Q: The target is a cysteine methyltransferase from Candidatus Jorgensenbacteria, possibly one domain of it: MKKKLSFKEKVWTAAKFIPPGKVSTYKEISRIINQPQAFRAVGQALNKNKNLYPPKFSGKILAGEKIPCHRVIRSSGFIGGYVKGQREKIRILKKEGVQIKNCRIDLKRFCFIFGSKNIRRFGKLK

The starting antibody Fv, numbered sequentially along each chain, is: VH: EVQLVESGGGLVQPGGSLRLSCVASGFTFSDYAMNWVRQAPGKGLEWLSYISESGRYIYYADSVKGRFTISRDNAKNSMYLQMNSLRAEDTAVYYCVRFFAPNLPPPPNPNIDSWGQGTLVTVSS VL: DIVMTQSPLSLPVTPGEPASISCRSSQSLLQFGINLLDWYLQKPGQSPQLLIYLASNRASGVPDRFSGSGSGTDFTLKISRVEAEDVGVYYCMQSLDGYTFGQGTRLEIK

A: All structures and binding effects discussed here are computed predictions, not measurements.

Q: The first step pairs heavy A101D with light M93F. Heavy Ala101, in CDR-H3, rests against target Ala63, while light Met93 has no steady contact. What happens?

A: Predicted binding is greatly reduced, and no reliable pose emerges. A carboxylate may fit poorly into a small nonpolar contact, though the bulkier light Phe93 could also be responsible.

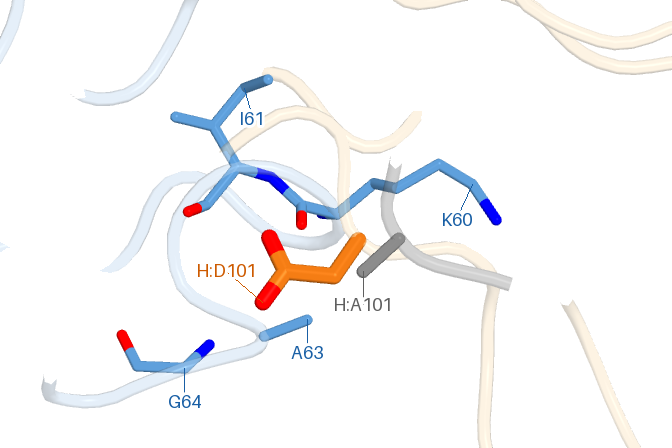
Heavy A101D is overlaid on the earlier pose near target Ile61 and Ala63, with the old side chain gray, the new one orange and target residues blue. These views use one predicted model apiece and draw its polar contacts as dashes; the text goes by what most predictions agree on, which may be fewer bonds.

Q: Next come heavy F99Y and F100V, at CDR-H3 positions without steady target contacts.

A: The pair is predicted to weaken binding, and the model cannot place the antibody confidently. The phenylalanines may support the loop's shape, but contacts offer no explanation.

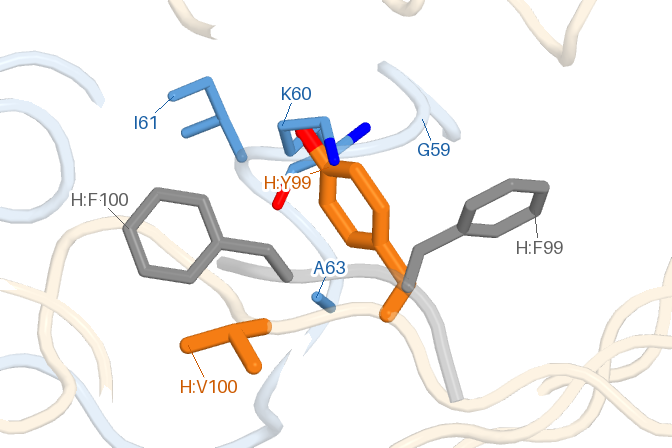
Heavy F99Y and F100V are overlaid on the earlier pose near target Lys60, Ile61 and Ala63.

Q: What about heavy R56M and Y59P in CDR-H2? Arg56 grazes target Glu65, and Tyr59 hydrogen-bonds to the backbone of target Pro55.

A: The predicted effect is strongly negative, with no dependable pose. Methionine removes a positive charge beside target Glu65, while proline cannot donate that hydrogen bond and may distort the strand. Either could matter.

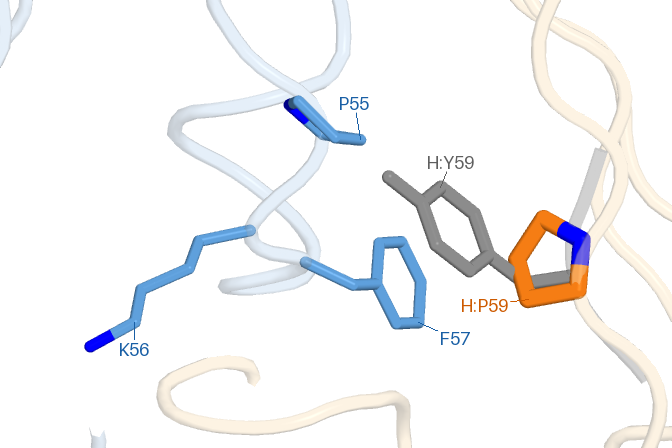
Heavy Y59P is overlaid on the earlier pose beside target Pro55, Lys56 and Phe57.

Q: In CDR-L1, light Gln31 and Leu36 both lie against target Phe17. How do Q31D and L36F fare?

A: They underperform badly in silico, leaving the pose uncertain. Aspartate may be a poor neighbor for the aromatic ring, or phenylalanine may crowd it. The starting design remains the baseline.

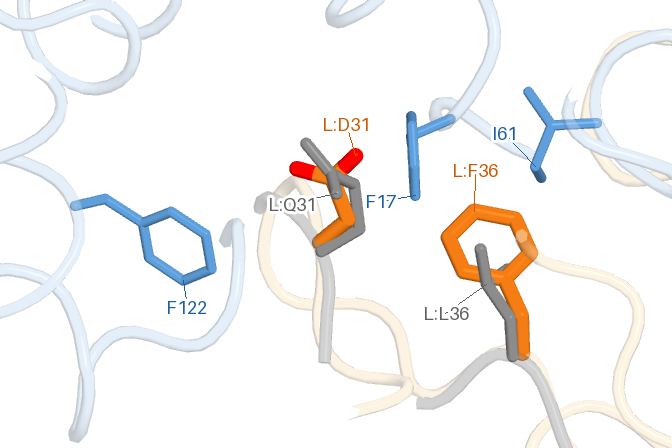
Light Q31D and L36F are overlaid on the earlier pose near target Phe17, Ile61 and Phe122.

Q: Light L30V and L96I change leucines in CDR-L1 and CDR-L3, neither in steady contact with the target. What follows?

A: Predicted binding is improved, and this becomes the baseline. Light Val30 still makes no steady contact, and Ile96 only brushes target Ser58 and Gly59. So little contact does not explain the gain, although beta-branched side chains might steady the loops.

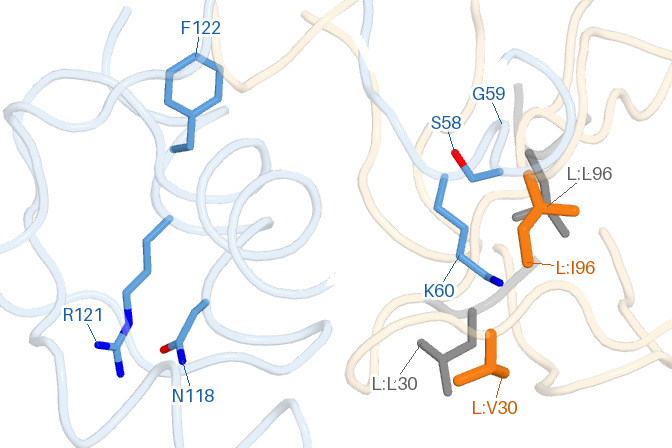
Light L96I and L30V are shown with target Ser58, Gly59, Arg121 and Phe122.

Q: Now take heavy L104D with light Q31E. Heavy Leu104 skims target Pro20, and light Gln31 lies against target Phe17.

A: Predicted binding is essentially unchanged, so the baseline stays. Heavy Asp104 still skims Pro20. The pose shifts: light Glu31 forms a salt bridge with target Lys2 and meets Ile61, while light Tyr53 reaches target Arg120. These gains may merely offset position 31 leaving Phe17.

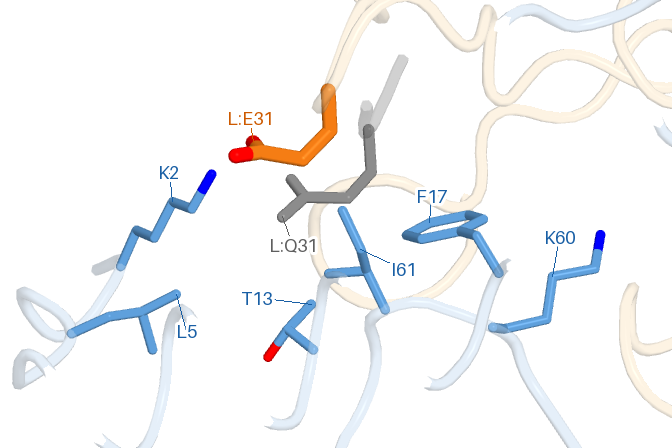
Light Q31E is shown among target Lys2, Phe17 and Ile61.

Q: And light I96S with D97I? Ile96 brushes target Ser58 and Gly59, and Asp97 brushes Gly59.

A: The predicted effect is neutral, and neither mutation is kept. Both new residues graze target Ser58. In a shifted pose, heavy Asn103 bonds to the backbone of target Lys16 and heavy Pro106 meets Pro20, without net benefit. The mutated positions seem peripheral.

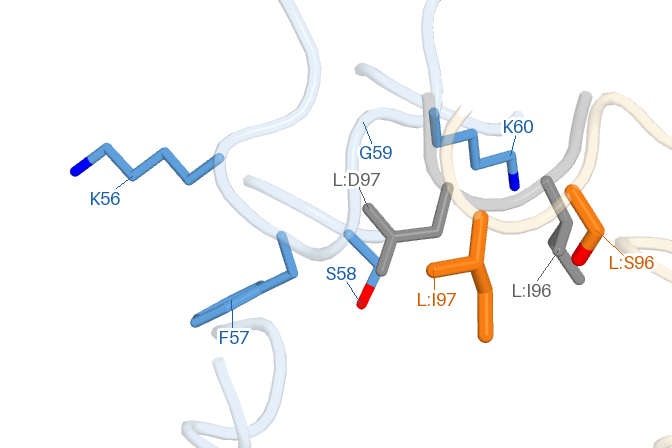
Light I96S and D97I are shown beside target Ser58, Gly59 and Lys60.

Q: What if heavy Leu104, near target Pro20, and light Gln31, on target Phe17, take L104K and Q31L?

A: This step is predicted to strengthen binding and gives a new baseline. Light Leu31 keeps the Phe17 contact, heavy Lys104 only skims Pro20, and heavy Tyr59 gains contact with target Phe57. Leucine plausibly suits an aromatic surface better than an amide does, but its share cannot be separated from the lysine's.

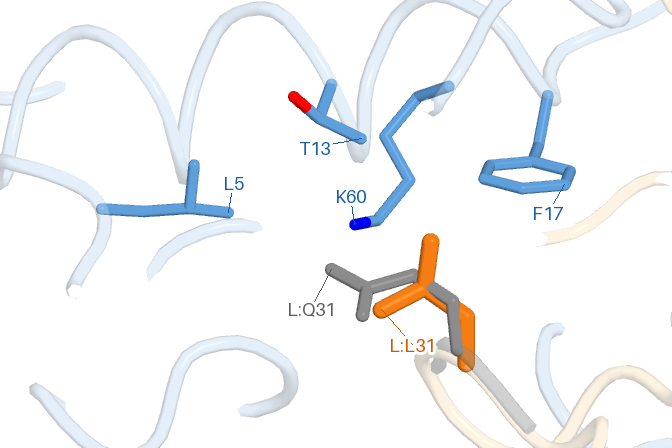
Light Q31L is shown with target Leu5, Thr13 and Phe17.

Q: Next are heavy N111K and light S95W. Heavy Asn111 has no steady contact, and light Ser95 lightly touches target Gly59 and Leu62.

A: The variant outperforms the baseline in silico and replaces it. Heavy Lys111 remains without steady contact, while light Trp95 brushes target Phe17, Lys60, Ile61 and Ala63. Heavy Tyr50 and Tyr59 settle against target Leu62 and heavy Arg56 against target Tyr53, though heavy Ser54 loses a backbone hydrogen bond to Glu65. The indole may fill space and help seat neighboring loops, but the lysine could contribute too.

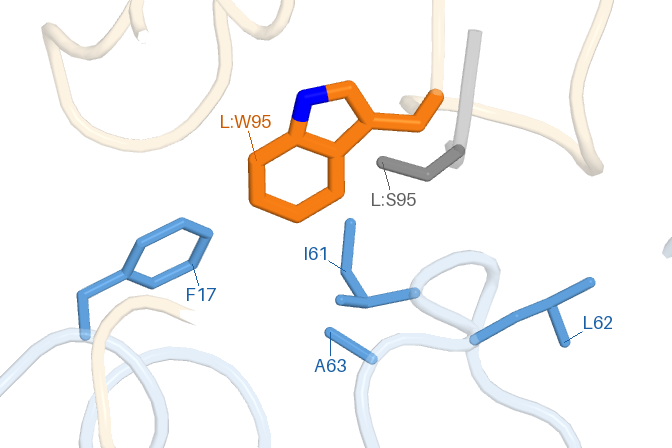
Light S95W is shown near target Phe17, Ile61, Leu62 and Ala63.

Q: Heavy Asn103 lies against target Lys16, bonds to its backbone, and uses its own backbone to bond to target Arg71. Light Leu36 contacts target Phe17. What do heavy N103D and light L36A do?

A: Predicted binding is reduced. Heavy Asp103 stays against Lys16 and bonds to both partners through its backbone, but light Ala36 no longer reaches Phe17. Target Leu62 gains light Trp95 yet loses heavy Tyr50, heavy Tyr59 and light Tyr99. Lost nonpolar packing is a plausible cause, as is aspartate's lack of an amide donor.

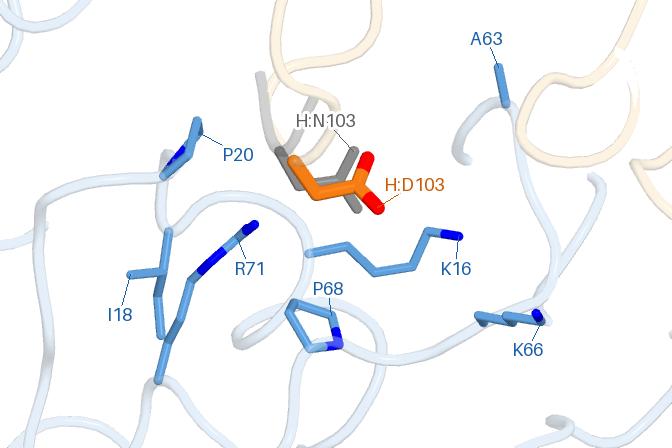
Heavy N103D is shown with target Lys16, Pro20 and Arg71.

Q: How about light I34S and D97F? Ile34 nestles against target Phe17, Gly115 and Ile119, while Asp97 grazes target Lys60.

A: The predicted effect is negative. Light Ser34 retains only Phe17, and Phe97 meets target Met1. The pose shifts, taking heavy Tyr50 and Tyr59 off target Leu62 and breaking heavy Asn103's bond to Lys16. Serine is probably too small and polar for this patch, though the phenylalanine may drive the shift.

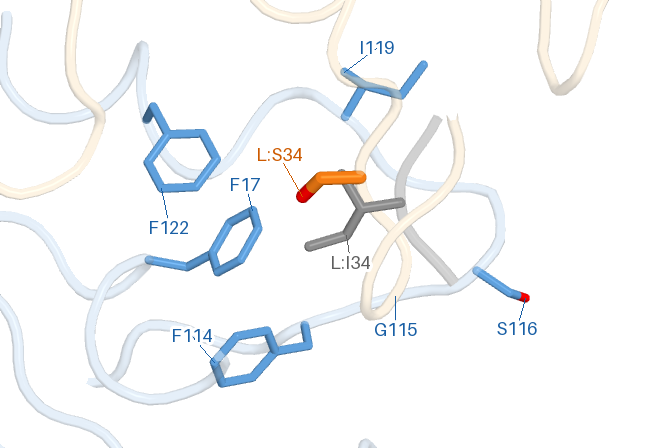
Light I34S is shown among target Phe17, Gly115 and Ile119.

Q: Consider heavy K104E with light W95S. Heavy Lys104 skims target Pro20, Ala63 and Lys66; light Trp95 brushes target Phe17, Lys60, Ile61 and Ala63.

A: These mutations are predicted to weaken binding. Heavy Glu104 grazes only Pro20, and light Ser95 only Ile61. Heavy Tyr57 gains contact with target Tyr53, but it and heavy Asn103 lose their bonds to the backbones of target Pro54 and Lys16. This fits a useful role for tryptophan's bulk, without ruling out the charge reversal.

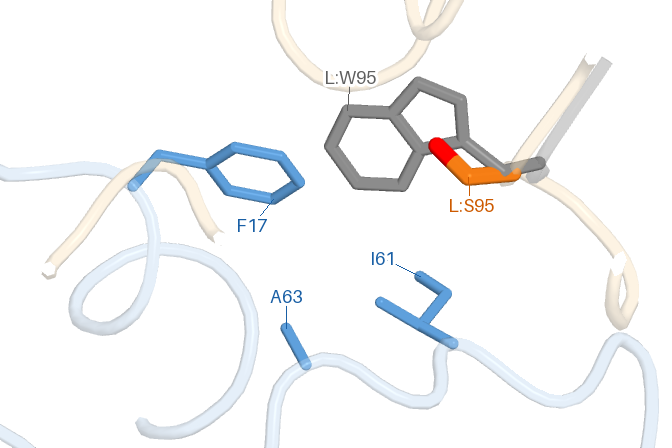
Light W95S is shown near target Phe17, Ile61 and Ala63.

Q: What of heavy P102W and light I96L? Heavy Pro102 sits against target Phe17 and Ile119, and light Ile96 brushes target Lys60 and Ile61.

A: The pair underperforms in silico. Heavy Trp102 keeps both contacts, adds target Pro19 and Phe112, and bonds to Phe17's backbone, while light Leu96 grazes Gly59 and Lys60. Heavy Ser54 regains its backbone bond to Glu65. However, heavy Ala101 leaves target Ala63 and light Phe32 leaves target Lys10. Proline's rigidity may matter more than added surface, though reverting light position 96 could also cost something.

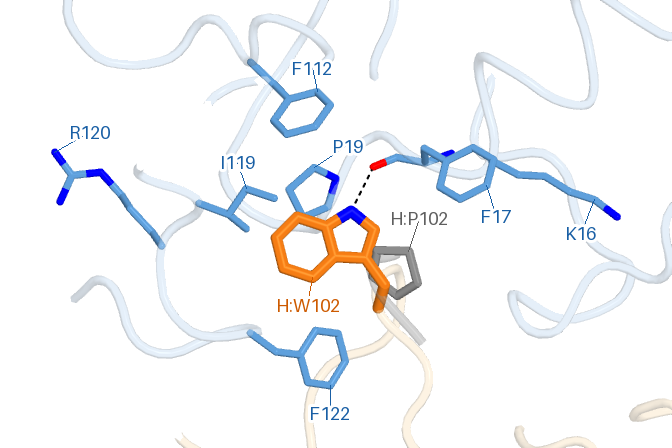
Heavy P102W is shown with target Phe17, Pro19, Phe112 and Ile119.

Q: Then there are heavy Y59R and P106D. Tyr59 now rests on target Leu62, and Pro106 has no steady contact.

A: Predicted binding is about the same, and the baseline stands. Heavy Arg59 keeps the Leu62 contact, presumably through its aliphatic stem, and heavy Trp47 joins it. Heavy Asp106 forms a salt bridge with target Arg121, and heavy Ser54 recovers its backbone bond to Glu65. An exposed ion pair may add little in water.

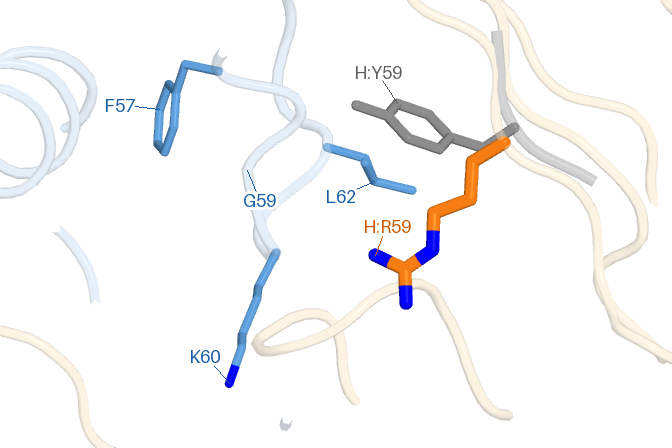
Heavy Y59R is shown beside target Phe57, Lys60 and Leu62.

Q: Which design is best overall?

A: The one carrying heavy L104K and N111K with light L30V, Q31L, S95W and L96I. It far outperforms the start in silico, with a confidently modelled interface.

Its sequence is: VH: EVQLVESGGGLVQPGGSLRLSCVASGFTFSDYAMNWVRQAPGKGLEWLSYISESGRYIYYADSVKGRFTISRDNAKNSMYLQMNSLRAEDTAVYYCVRFFAPNKPPPPNPKIDSWGQGTLVTVSS VL: DIVMTQSPLSLPVTPGEPASISCRSSQSLVLFGINLLDWYLQKPGQSPQLLIYLASNRASGVPDRFSGSGSGTDFTLKISRVEAEDVGVYYCMQWIDGYTFGQGTRLEIK

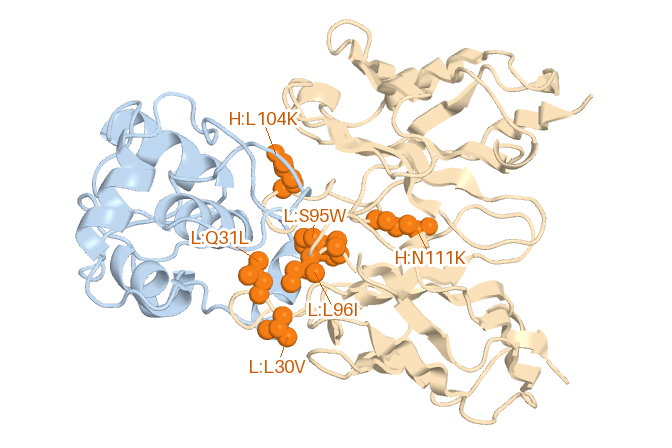
The final complex shows the target in pale blue, the binder in pale orange and the side chains that differ from the start as orange spheres.

Q: What does this target want from a binder?

A: The predictions favor a nonpolar cluster around target Phe17, made of light Leu31, Phe32, Ile34 and Leu36 plus heavy Pro102, with bulky light Trp95 nearby. Target Leu62 takes heavy Tyr50, light Tyr99 and a long or aromatic side chain at heavy 59, while small heavy Ala101 fits against target Ala63.

Polar contacts complete the site. Heavy Ser52, Ser54 and Arg56 supply hydroxyls and a positive charge for target Glu65, and heavy Asn103 bonds to target Lys16 and Arg71.

Since the mutations come in pairs, individual assignments remain inferences. The predictions argue against shrinking light Ile34, resizing light Leu36, replacing heavy Phe99, Phe100 or Pro102, and placing aspartate at heavy 101 or proline at heavy 59. They favor preserving the packing on target Phe17 and Leu62 over adding peripheral salt bridges.